The target is a DUF493 domain-containing protein from Chloroflexota: MTEVDKSELRYPIVFPIKVIGLDEPDFEDFAVEIVRRHVPELLEENILSRLSSGEKYRSVSFQFIAESRAQVDELYAELTSHKRVLMIL

We start from this antibody Fv, numbered sequentially along each chain: VH: QVQLVQSGAEVKKPGASVKVSCKASGYTFTQAVMEWVRQAPRQGLEWMGEIQNYSGDTRLNQKFKDRVTMTRDTSTSTVYMELSSLRSEDTAVYYCARNLPVLIGDYWGQGTLVTVSS VL: DIVMTQTPLSLSVTPGQPASISCRSSQSLLYLDGDSLLYWYLHKPGQPPQLLIYEASYRFSGVPDRFSGSGSGTDFTLKISRVEAEDVGVYYCMQSYEYPYTFGGGTKVEIK

Co-folded model of the target and the binder:
């Protein structure tokens, strides 16, 4: 499952998102906190964190039910508002 | 603990249909995707398609497009794969497998043998 | 469809010796984040397949550290540093870069 055009999706759907930043001690908690504000039902089994190539970056993957385009757009807007978030896929 | 329990073995005639079930427990069914994979005798693994458990949306391998249907029942946490117009080449073990973030096939069902013989 | 080619088709290995399995894809599996969308599974006799490696190099939880995955783009390798009797089975690579997901043809590993 790769990058998806949000405008073509039929909601609700199971939605994957990957949030990437520098591997700092609290980056995972930071990303999870933002996602939980938009997906309060987010489960730990639907979160996977790992070091990406070179062990410099932390990749935090999420999978959740996205109820609407507005929810996804608001999540992306908040994530991109933080300089610590280097990439969202 | 996560379990995927599939329906039992089936013997079918060519031209018939088979519907295999996969009942999930130990996790939140609706927040996952389910893969279906088969293996014919002395052959490798072959991906058949996947279903989003919440929405019911599917992605099917075009090799099977007109013959395979995937559905689910969220009230029983069960996914179904139905293969129609069976041929002897469809004799295989059919597996369901869970798909979570990045982890494709972290848990598999035990497999369902479908034998198609005249 | 992406064609996945595994070599060798089979290996006979003395217990305790290393094994190496190659997987090559017909196009790059490299994703935007620098990971390759390549998976390794072991199919033991009488059991369902089990996940060993995800995204080319990450070991799945509970998989012994004698298993390691490497490679990027089109060329991938699964290594077993010391083969044990429980490692017998058929190893498959799979790509999830694009639909349909496709598997390699498999590599049978046996103990001599």
């Amino acid at each position: 499952m790769t990058e998806v055009d949000k405008s073509e999706l039929r909601y609700p759907i199971v939605f994957p998102i990957k949030v990437i930043g520098l591997d700092e001690p609290d980056f995972e908690d930071f990303a999870v906190e933002i996602v939980r504000r938009h997906v309060p039902e987010l489960l730990e089994e639907n979160i996977l964190s790992r070091l990406s190539s070179g062990e410099k970056y932390r990749s935090v993957s999420f999978q959740f039910i996205a109820e609407s385009r507005a929810q996804v757009d608001e999540l992306y807007a908040e994530l991109t508002s933080h300089k610590r978030v280097l990439m969202i896929l | 603990q996560v379990q995927l329990v599939q329906s039992g073995a089936e013997v079918k005639k060519p031209g018939a249909s088979v519907k295999v079930s996969c009942k999930a427990s130990g996790y939140t069914f609706t927040q996952a995707v389910m893969e279906w994979v088969r293996q014919a005798p002395r052959q490798g693994l072959e991906w058949m398609g996947e279903i989003q458990n919440y929405s019911g949306d599917t992605r099917l391998n075009q090799k099977f497009k007109d013959r395979v249907t995937m559905t689910r029942d969220t009230s029983t946490s069960t996914v179904y794969m139905e293969l129609s117009s069976l041929r002897s080449e469809d004799t295989a073990v059919y597996y369901c497998a869970r798909n979570l973030p990045v982890l494709i096939g972290d848990y598999w069902g035990q497999g369902t043998l479908v034998t198609v013989s005249s | 469809d992406i064609v996945m080619t595994q070599t060798p088709l089979s290996l006979s290995v003395t217990p305790g010796q290393p094994a190496s399995i190659s997987c090559r894809s017909s196009q790059s599996l490299l994703y935007l984040d620098g990971d390759s969308l390549l998976y390794w599974y072991l199919h033991k006799p009488g059991q369902p397949p089990q996940l060993l490696i995800y995204e080319a190099s990450y070991r799945f939880s509970g998989v012994p550290d004698r298993f390691s995955g490497s490679g990027s783009g089109t060329d991938f390798t699964l290594k077993i540093s010391r083969v044990e009797a429980e490692d017998v089975g058929v190893y498959y690579c799979m790509q999830s870069y694009e639909y349909p997901y496709t598997f390699g043809g498999g590599t049978k590993v046996e103990i001599k």

Every structure and binding outcome here is a computed prediction, and none has been measured.

The first variant is L:E55D, in CDR-L2. I write L: and H: for the antibody's light and heavy chains, and leave target residues without a prefix. Predicted binding after this mutation is on par with that of the reference, meaning the best design so far. The glutamate forms salt bridges with both K18 and R50 of the target, while the shorter aspartate reaches only R50. H:V102 also slips off R50, and H:Q52 picks up I13. The bridge to K18 seems dispensable here, but nothing is gained overall, so we keep the glutamate.

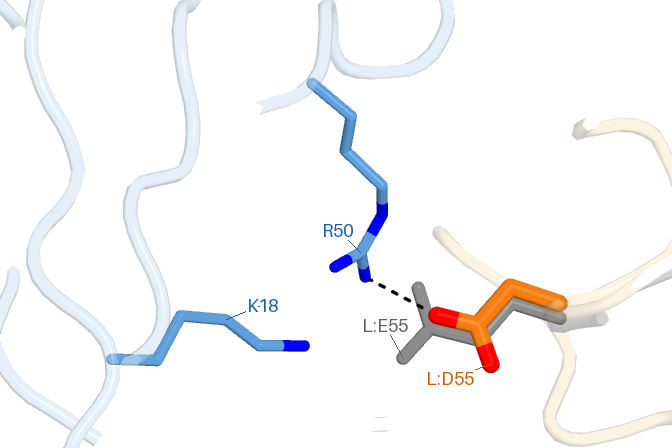
L:E55D beside target K18 and R50, with the old side chain in gray, the new one in orange and the target's residues in blue. Throughout, dashed lines are the polar contacts of just the one model drawn; the description keeps to bonds found in a majority of the models.

With L:Y58T in place, also in CDR-L2, the binder is predicted to underperform the reference by a wide margin. The tyrosine lies against R50 and hydrogen-bonds to the backbone of L51, both on a target strand. With threonine, the complex cannot be modelled reliably, so I have no new contacts to compare. A short, branched side chain may sit poorly here. The tyrosine stays.

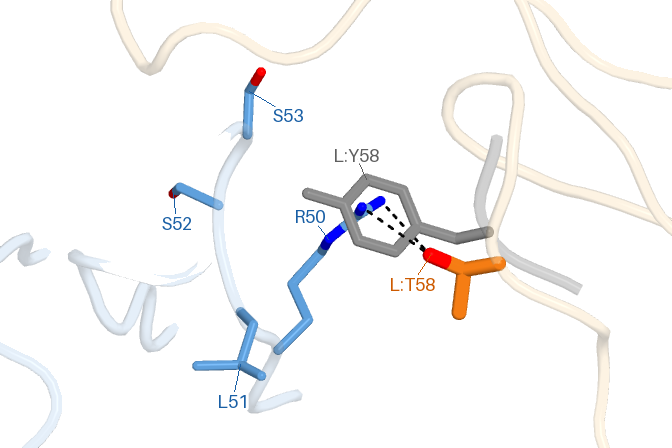
L:Y58T with target residues R50, L51, S52 and S53.

Applied to this binder, H:Q52M is predicted to be highly detrimental to binding. This CDR-H2 glutamine hydrogen-bonds to the backbone of V14. Methionine is similar in length but lacks the polar amide, and the variant finds no dependable position on the target. I infer that this stretch of backbone wants a polar partner, and we drop the mutation.

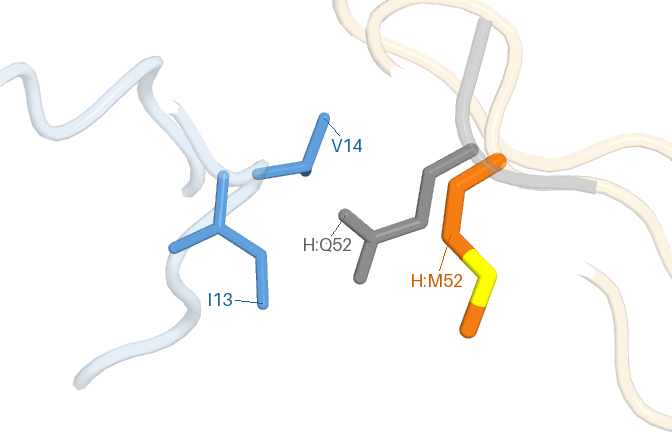
H:Q52M next to target I13 and V14.

Now take L:L32P, in CDR-L1. My reading of the prediction is that it strengthens binding. Leucine rests against L89, the target's last residue, and so does proline, so the contacts do not explain the gain. Proline restricts the backbone, and it may hold the loop in a useful shape while still offering a nonpolar surface. This variant becomes the reference.

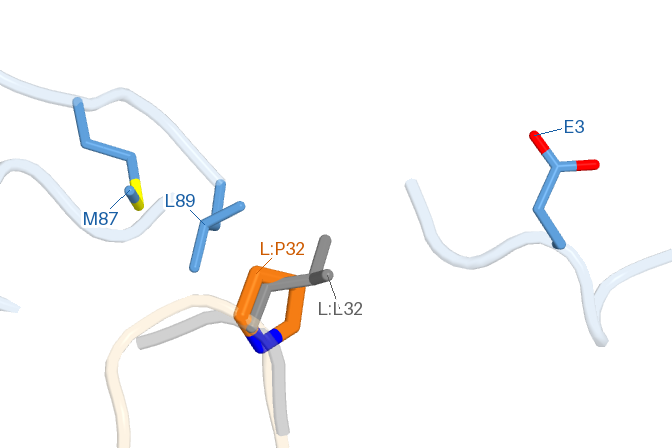
L:L32P with target E3, M87 and L89.

The L:Y58G variant seems, as modelled, to bind about as strongly as the reference. Glycine only grazes R50 and gives up the tyrosine's hydrogen bonds to the backbone of L51 and S53, and H:V102 loses R50 too. But L:D35 now bonds to the S53 backbone, and L:S57 to R50, which may compensate. So the ring is not indispensable, at least with L:P32 present, and its loss alone may not explain the threonine result. The reference stands.

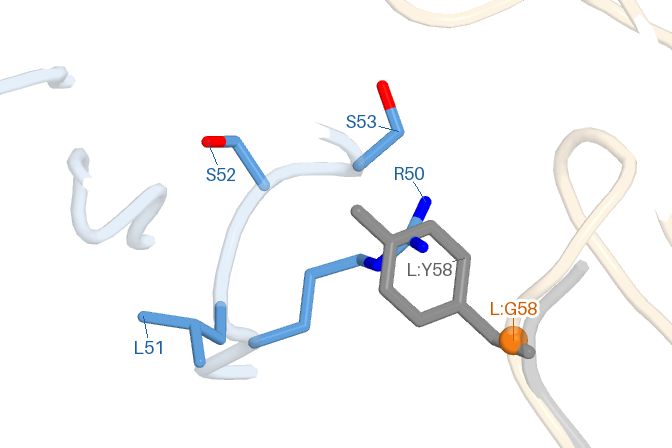
L:Y58G alongside the target stretch from R50 to S53.

In the presence of H:Q31H, in CDR-H1, predicted binding appears enhanced. Both side chains lie against L43 and I65, and both residues hydrogen-bond to N46 through their backbone. With histidine, the backbone also bonds to Q63, as it did in the starting design, while H:L100 loses contact with E45. The flat ring may settle better on this nonpolar patch and help seat the loop. We carry the histidine forward.

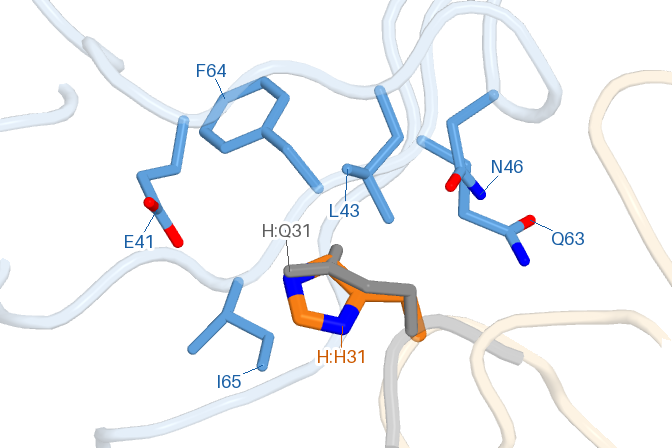
H:Q31H among target E41, L43, N46, Q63 and I65.

Predicted binding after H:H31F+H:Q52I is far worse than that of the reference. Beforehand, the histidine covers L43 and I65, and the glutamine touches I13 and V14 while bonding to the V14 backbone. Afterwards, there is no trustworthy arrangement to inspect. An isoleucine side chain cannot make that hydrogen bond, which echoes the methionine variant, but I cannot separate its effect from the phenylalanine's. Neither is kept.

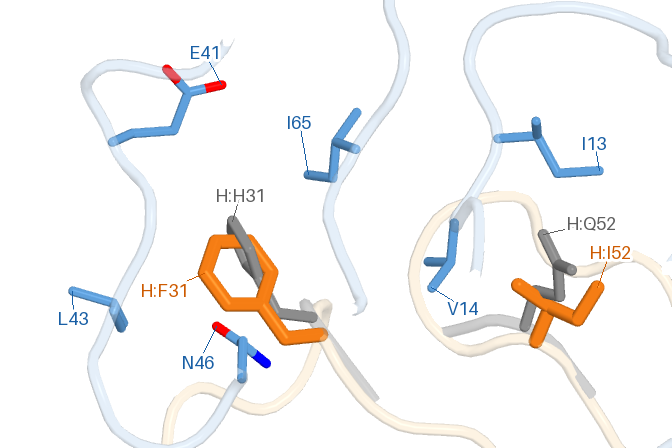
H:H31F+H:Q52I with target I13, V14, E41, L43, N46 and I65.

With H:P101G in place, in CDR-H3, the binder is expected to match the reference. Proline nestles against N46, S61, F62 and Q63, and glycine exchanges that packing for a backbone hydrogen bond to Q63. Farther away, L:Y31 meets E3, and H:D57 loses a salt bridge with R10. It looks like an even trade, and the reference keeps its proline.

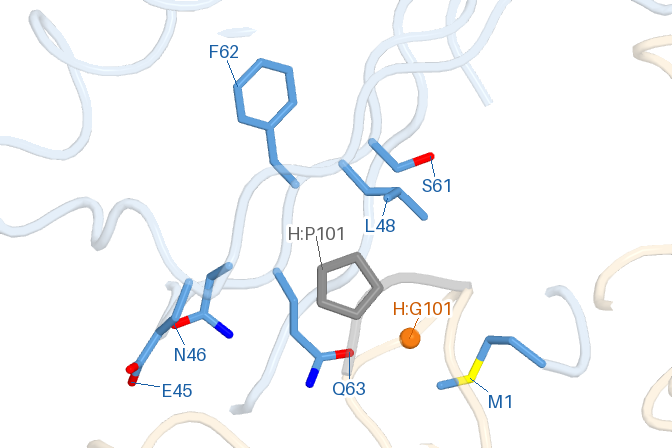
H:P101G with nearby target residues, including N46, S61, F62 and Q63.

Back in CDR-L1, L:P32T is predicted to be detrimental to binding. Threonine still contacts L89, just as proline does, so once again the contacts are silent. Proline has now outranked both leucine and threonine, which fits the idea that its ring helps shape the loop. We stay with proline.

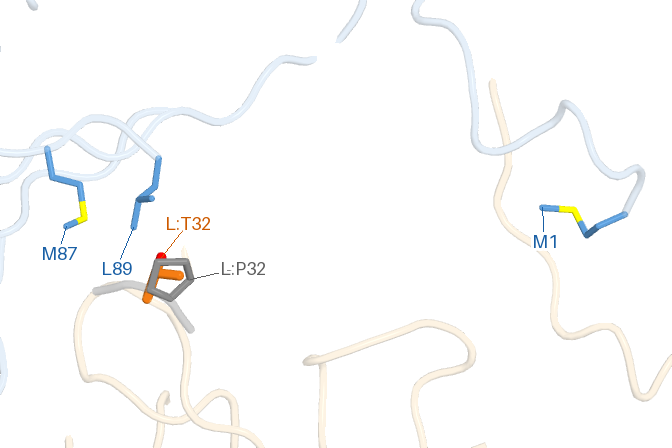
L:P32T near target M1, M87 and L89.

For H:V33I, in CDR-H1, I take from the prediction that binding is essentially unchanged. Valine only brushes V14 and Q63. Isoleucine, one carbon larger, makes proper contact with V14, and H:L100 regains E45. That little extra packing apparently counts for too little to matter, so valine remains.

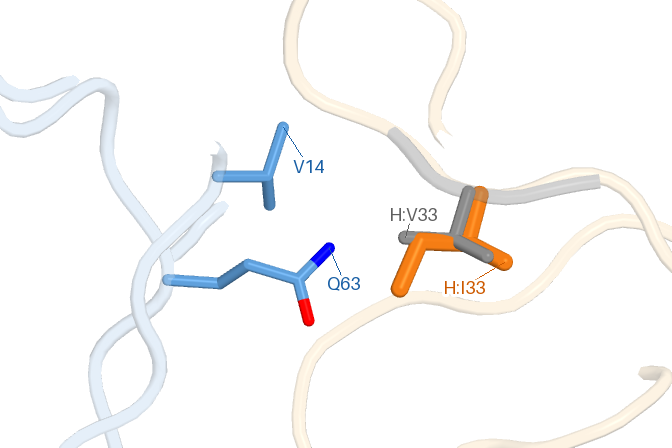
H:V33I facing target V14 and Q63.

It seems from the prediction that the H:V33N+L:Y58Q variant binds less strongly than the reference. Asparagine, like valine, hardly reaches V14 and Q63. On the light chain, glutamine holds on to R50 but loses the tyrosine's contact with S52 and its bond to the L51 backbone. CDR-H3 also loses the H:N99 backbone bond to Q63 and the H:V102 contact with R50. Either mutation could be responsible, and we leave both behind.

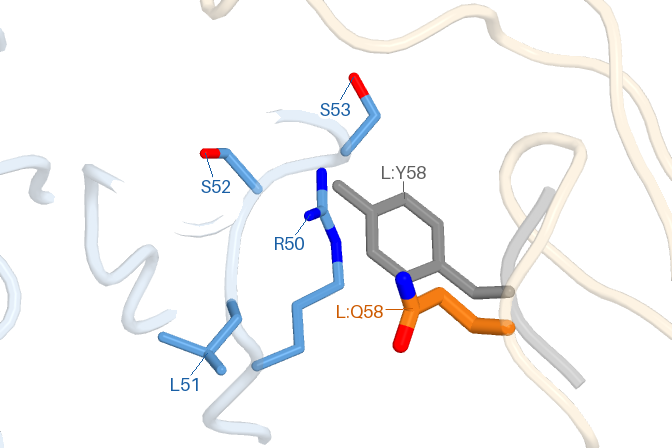
L:Y58Q against target R50, L51, S52 and S53.

In the presence of H:A32S+H:Q52D, computed binding is enhanced. Serine stays at the fringe of V14 and Q63, as alanine does. Aspartate gives up the glutamine's contact with I13, but still touches V14 and bonds to its backbone. That is consistent with a need for a polar group at H:52, although the contacts show no clear source for the gain and neither mutation is tested alone. The pair enters the reference together.

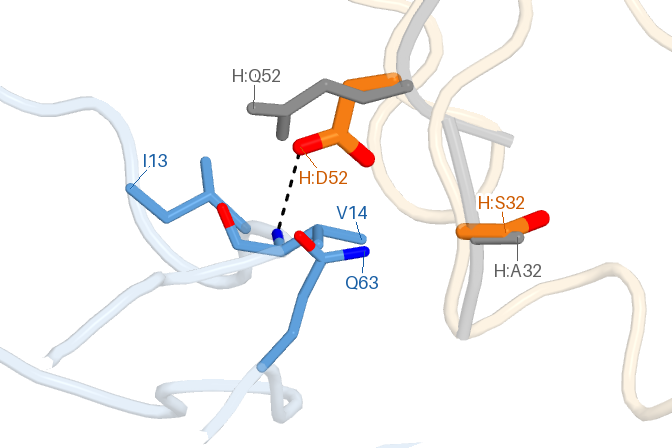
H:A32S+H:Q52D with target I13, V14 and Q63.

Modelled binding after H:P101G+L:Y31Q is better than that of the reference. Glycine again swaps the proline's packing for a backbone bond to Q63. In CDR-L1, glutamine keeps the tyrosine's contact with L89 and adds a hydrogen bond to K18. Its neighbours engage as well: L:P32 reaches M87, L:D33 reaches I20, and L:D35 forms a salt bridge with K18. Since the glycine alone was neutral, I suspect the closer fit of CDR-L1, but that test had a different background and the mutations may cooperate. Both go forward.

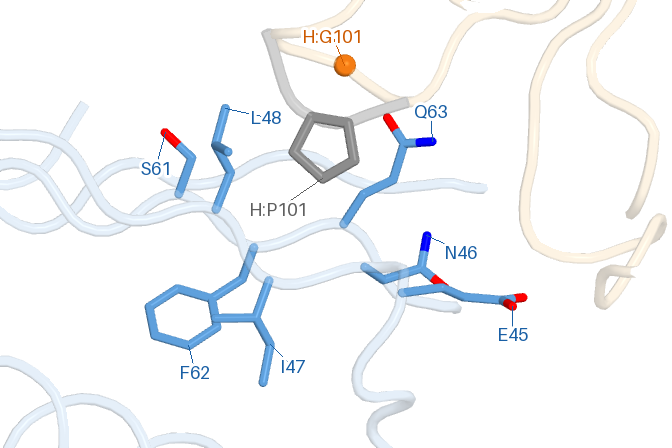
H:P101G with target residues E45 to L48 and S61 to Q63.

With L:P32Y in place, the binder is predicted to fall short of the reference. Proline now spans M87 and L89, whereas the much larger tyrosine touches only M87. Losing L89 may contribute, but leucine and threonine both make that contact and still trail proline. Backbone restraint is the explanation that would cover all three, and the proline stays.

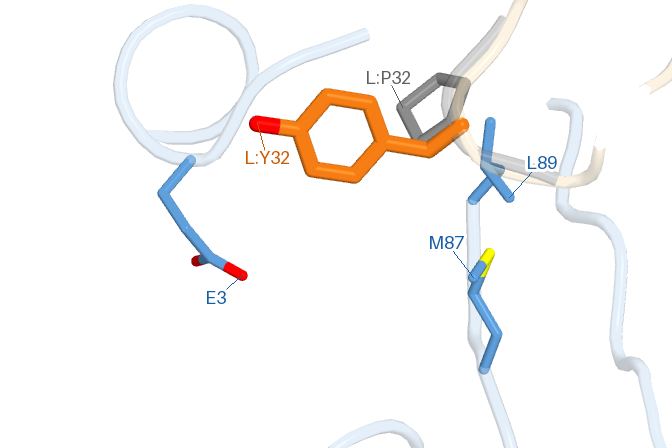
L:P32Y beside target E3, M87 and L89.

Applied to the framework just before CDR-L2, L:Y54E is predicted to be neutral for binding. Tyrosine lies across L48 and R50. Glutamate replaces that packing with a salt bridge to R50, and L:D35 pairs with the same arginine. Meanwhile H:V102 leaves R50, and K18 loses its hydrogen bond from L:Q31 and its packing with L:D33. The added charge pairs seem only to offset those losses, so we retain the tyrosine.

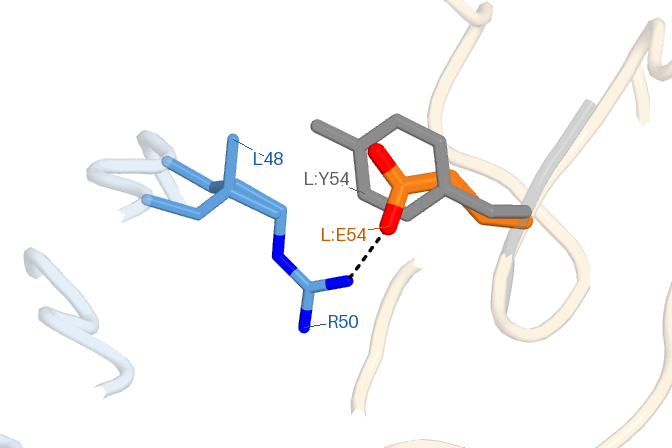
L:Y54E with target L48 and R50.

Consider L:L37W, in CDR-L1. Going by the prediction, I expect it to weaken binding severely. The leucine has no consistent contact with the target. Tryptophan lies along R50, L51, S52 and S53, but the antibody now docks differently. Probably the bulky ring does not fit the original arrangement, and its new contacts cannot make up for the disruption. We keep the leucine.

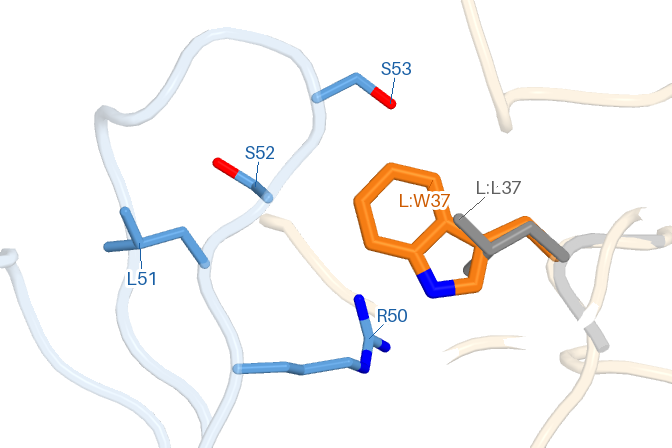
L:L37W with target R50 to S53, the old binder superimposed on the new pose.

The L:E98Q variant, in CDR-L3, is predicted to bind more strongly than the reference. Glutamate has no stable partner on the target, and glutamine only skims T2. The new contacts come from its neighbours: the L:S96 backbone bonds to T2, L:Y97 pairs backbone to backbone with E3, and L:Y99 rests on T2. Removing a negative charge may let the target's N-terminal segment, with its acidic E3, approach the loop. We keep this mutation.

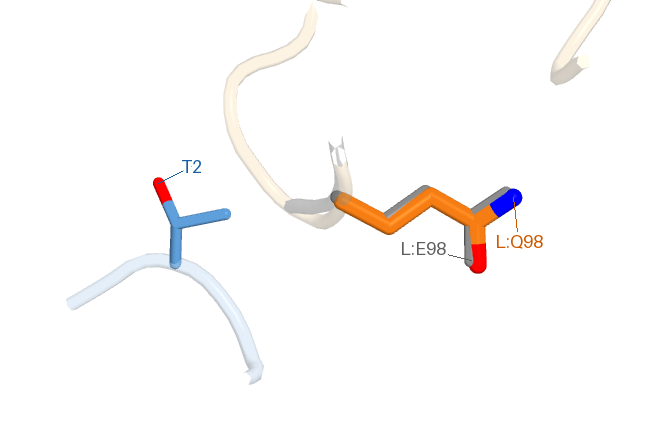
L:E98Q near target T2.

That variant is the best of the series, and it is predicted to bind far better than the start. It carries H:Q31H+H:A32S+H:Q52D+H:P101G and L:Y31Q+L:L32P+L:E98Q.

Here is its sequence: VH: QVQLVQSGAEVKKPGASVKVSCKASGYTFTHSVMEWVRQAPRQGLEWMGEIDNYSGDTRLNQKFKDRVTMTRDTSTSTVYMELSSLRSEDTAVYYCARNLGVLIGDYWGQGTLVTVSS VL: DIVMTQTPLSLSVTPGQPASISCRSSQSLLQPDGDSLLYWYLHKPGQPPQLLIYEASYRFSGVPDRFSGSGSGTDFTLKISRVEAEDVGVYYCMQSYQYPYTFGGGTKVEIK

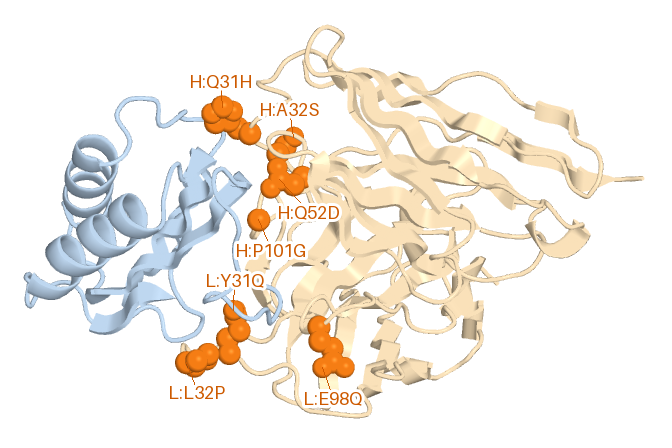
The whole final complex, with the target in pale blue, the binder in pale orange and the side chains that differ from the start as orange spheres.

So what does this target want from a binder? On the heavy chain, the predictions favor histidine at H:31, where it covers L43 and I65 and bonds to E41, with H:T28 and H:Y54 sharing that nonpolar patch. They favor a polar side chain at H:52 that can bond to the V14 backbone, with aspartate alongside H:S32 ranking best. CDR-H3 offers backbone hydrogen bonds to Q63, which glycine at H:101 suits, and sets the nonpolar H:V102 and H:L103 against L48.

On the light chain, the predictions favor proline at L:32 against M87 and L89, and glutamine at L:31, tested together with H:G101. The acidic L:D33, L:D35 and L:E55 face the basic pair K18 and R50, and tyrosines at L:54 and L:58 cover R50, though each has a tolerated substitute. A neutral glutamine at L:98 goes with CDR-L3 engaging T2 and E3.

The predictions argue against a nonpolar residue at H:52, replacing the proline at L:32, threonine at L:58 and a bulky ring at L:37. They also suggest judging a mutation by its neighbours, because a new contact at one position can be cancelled by losses elsewhere.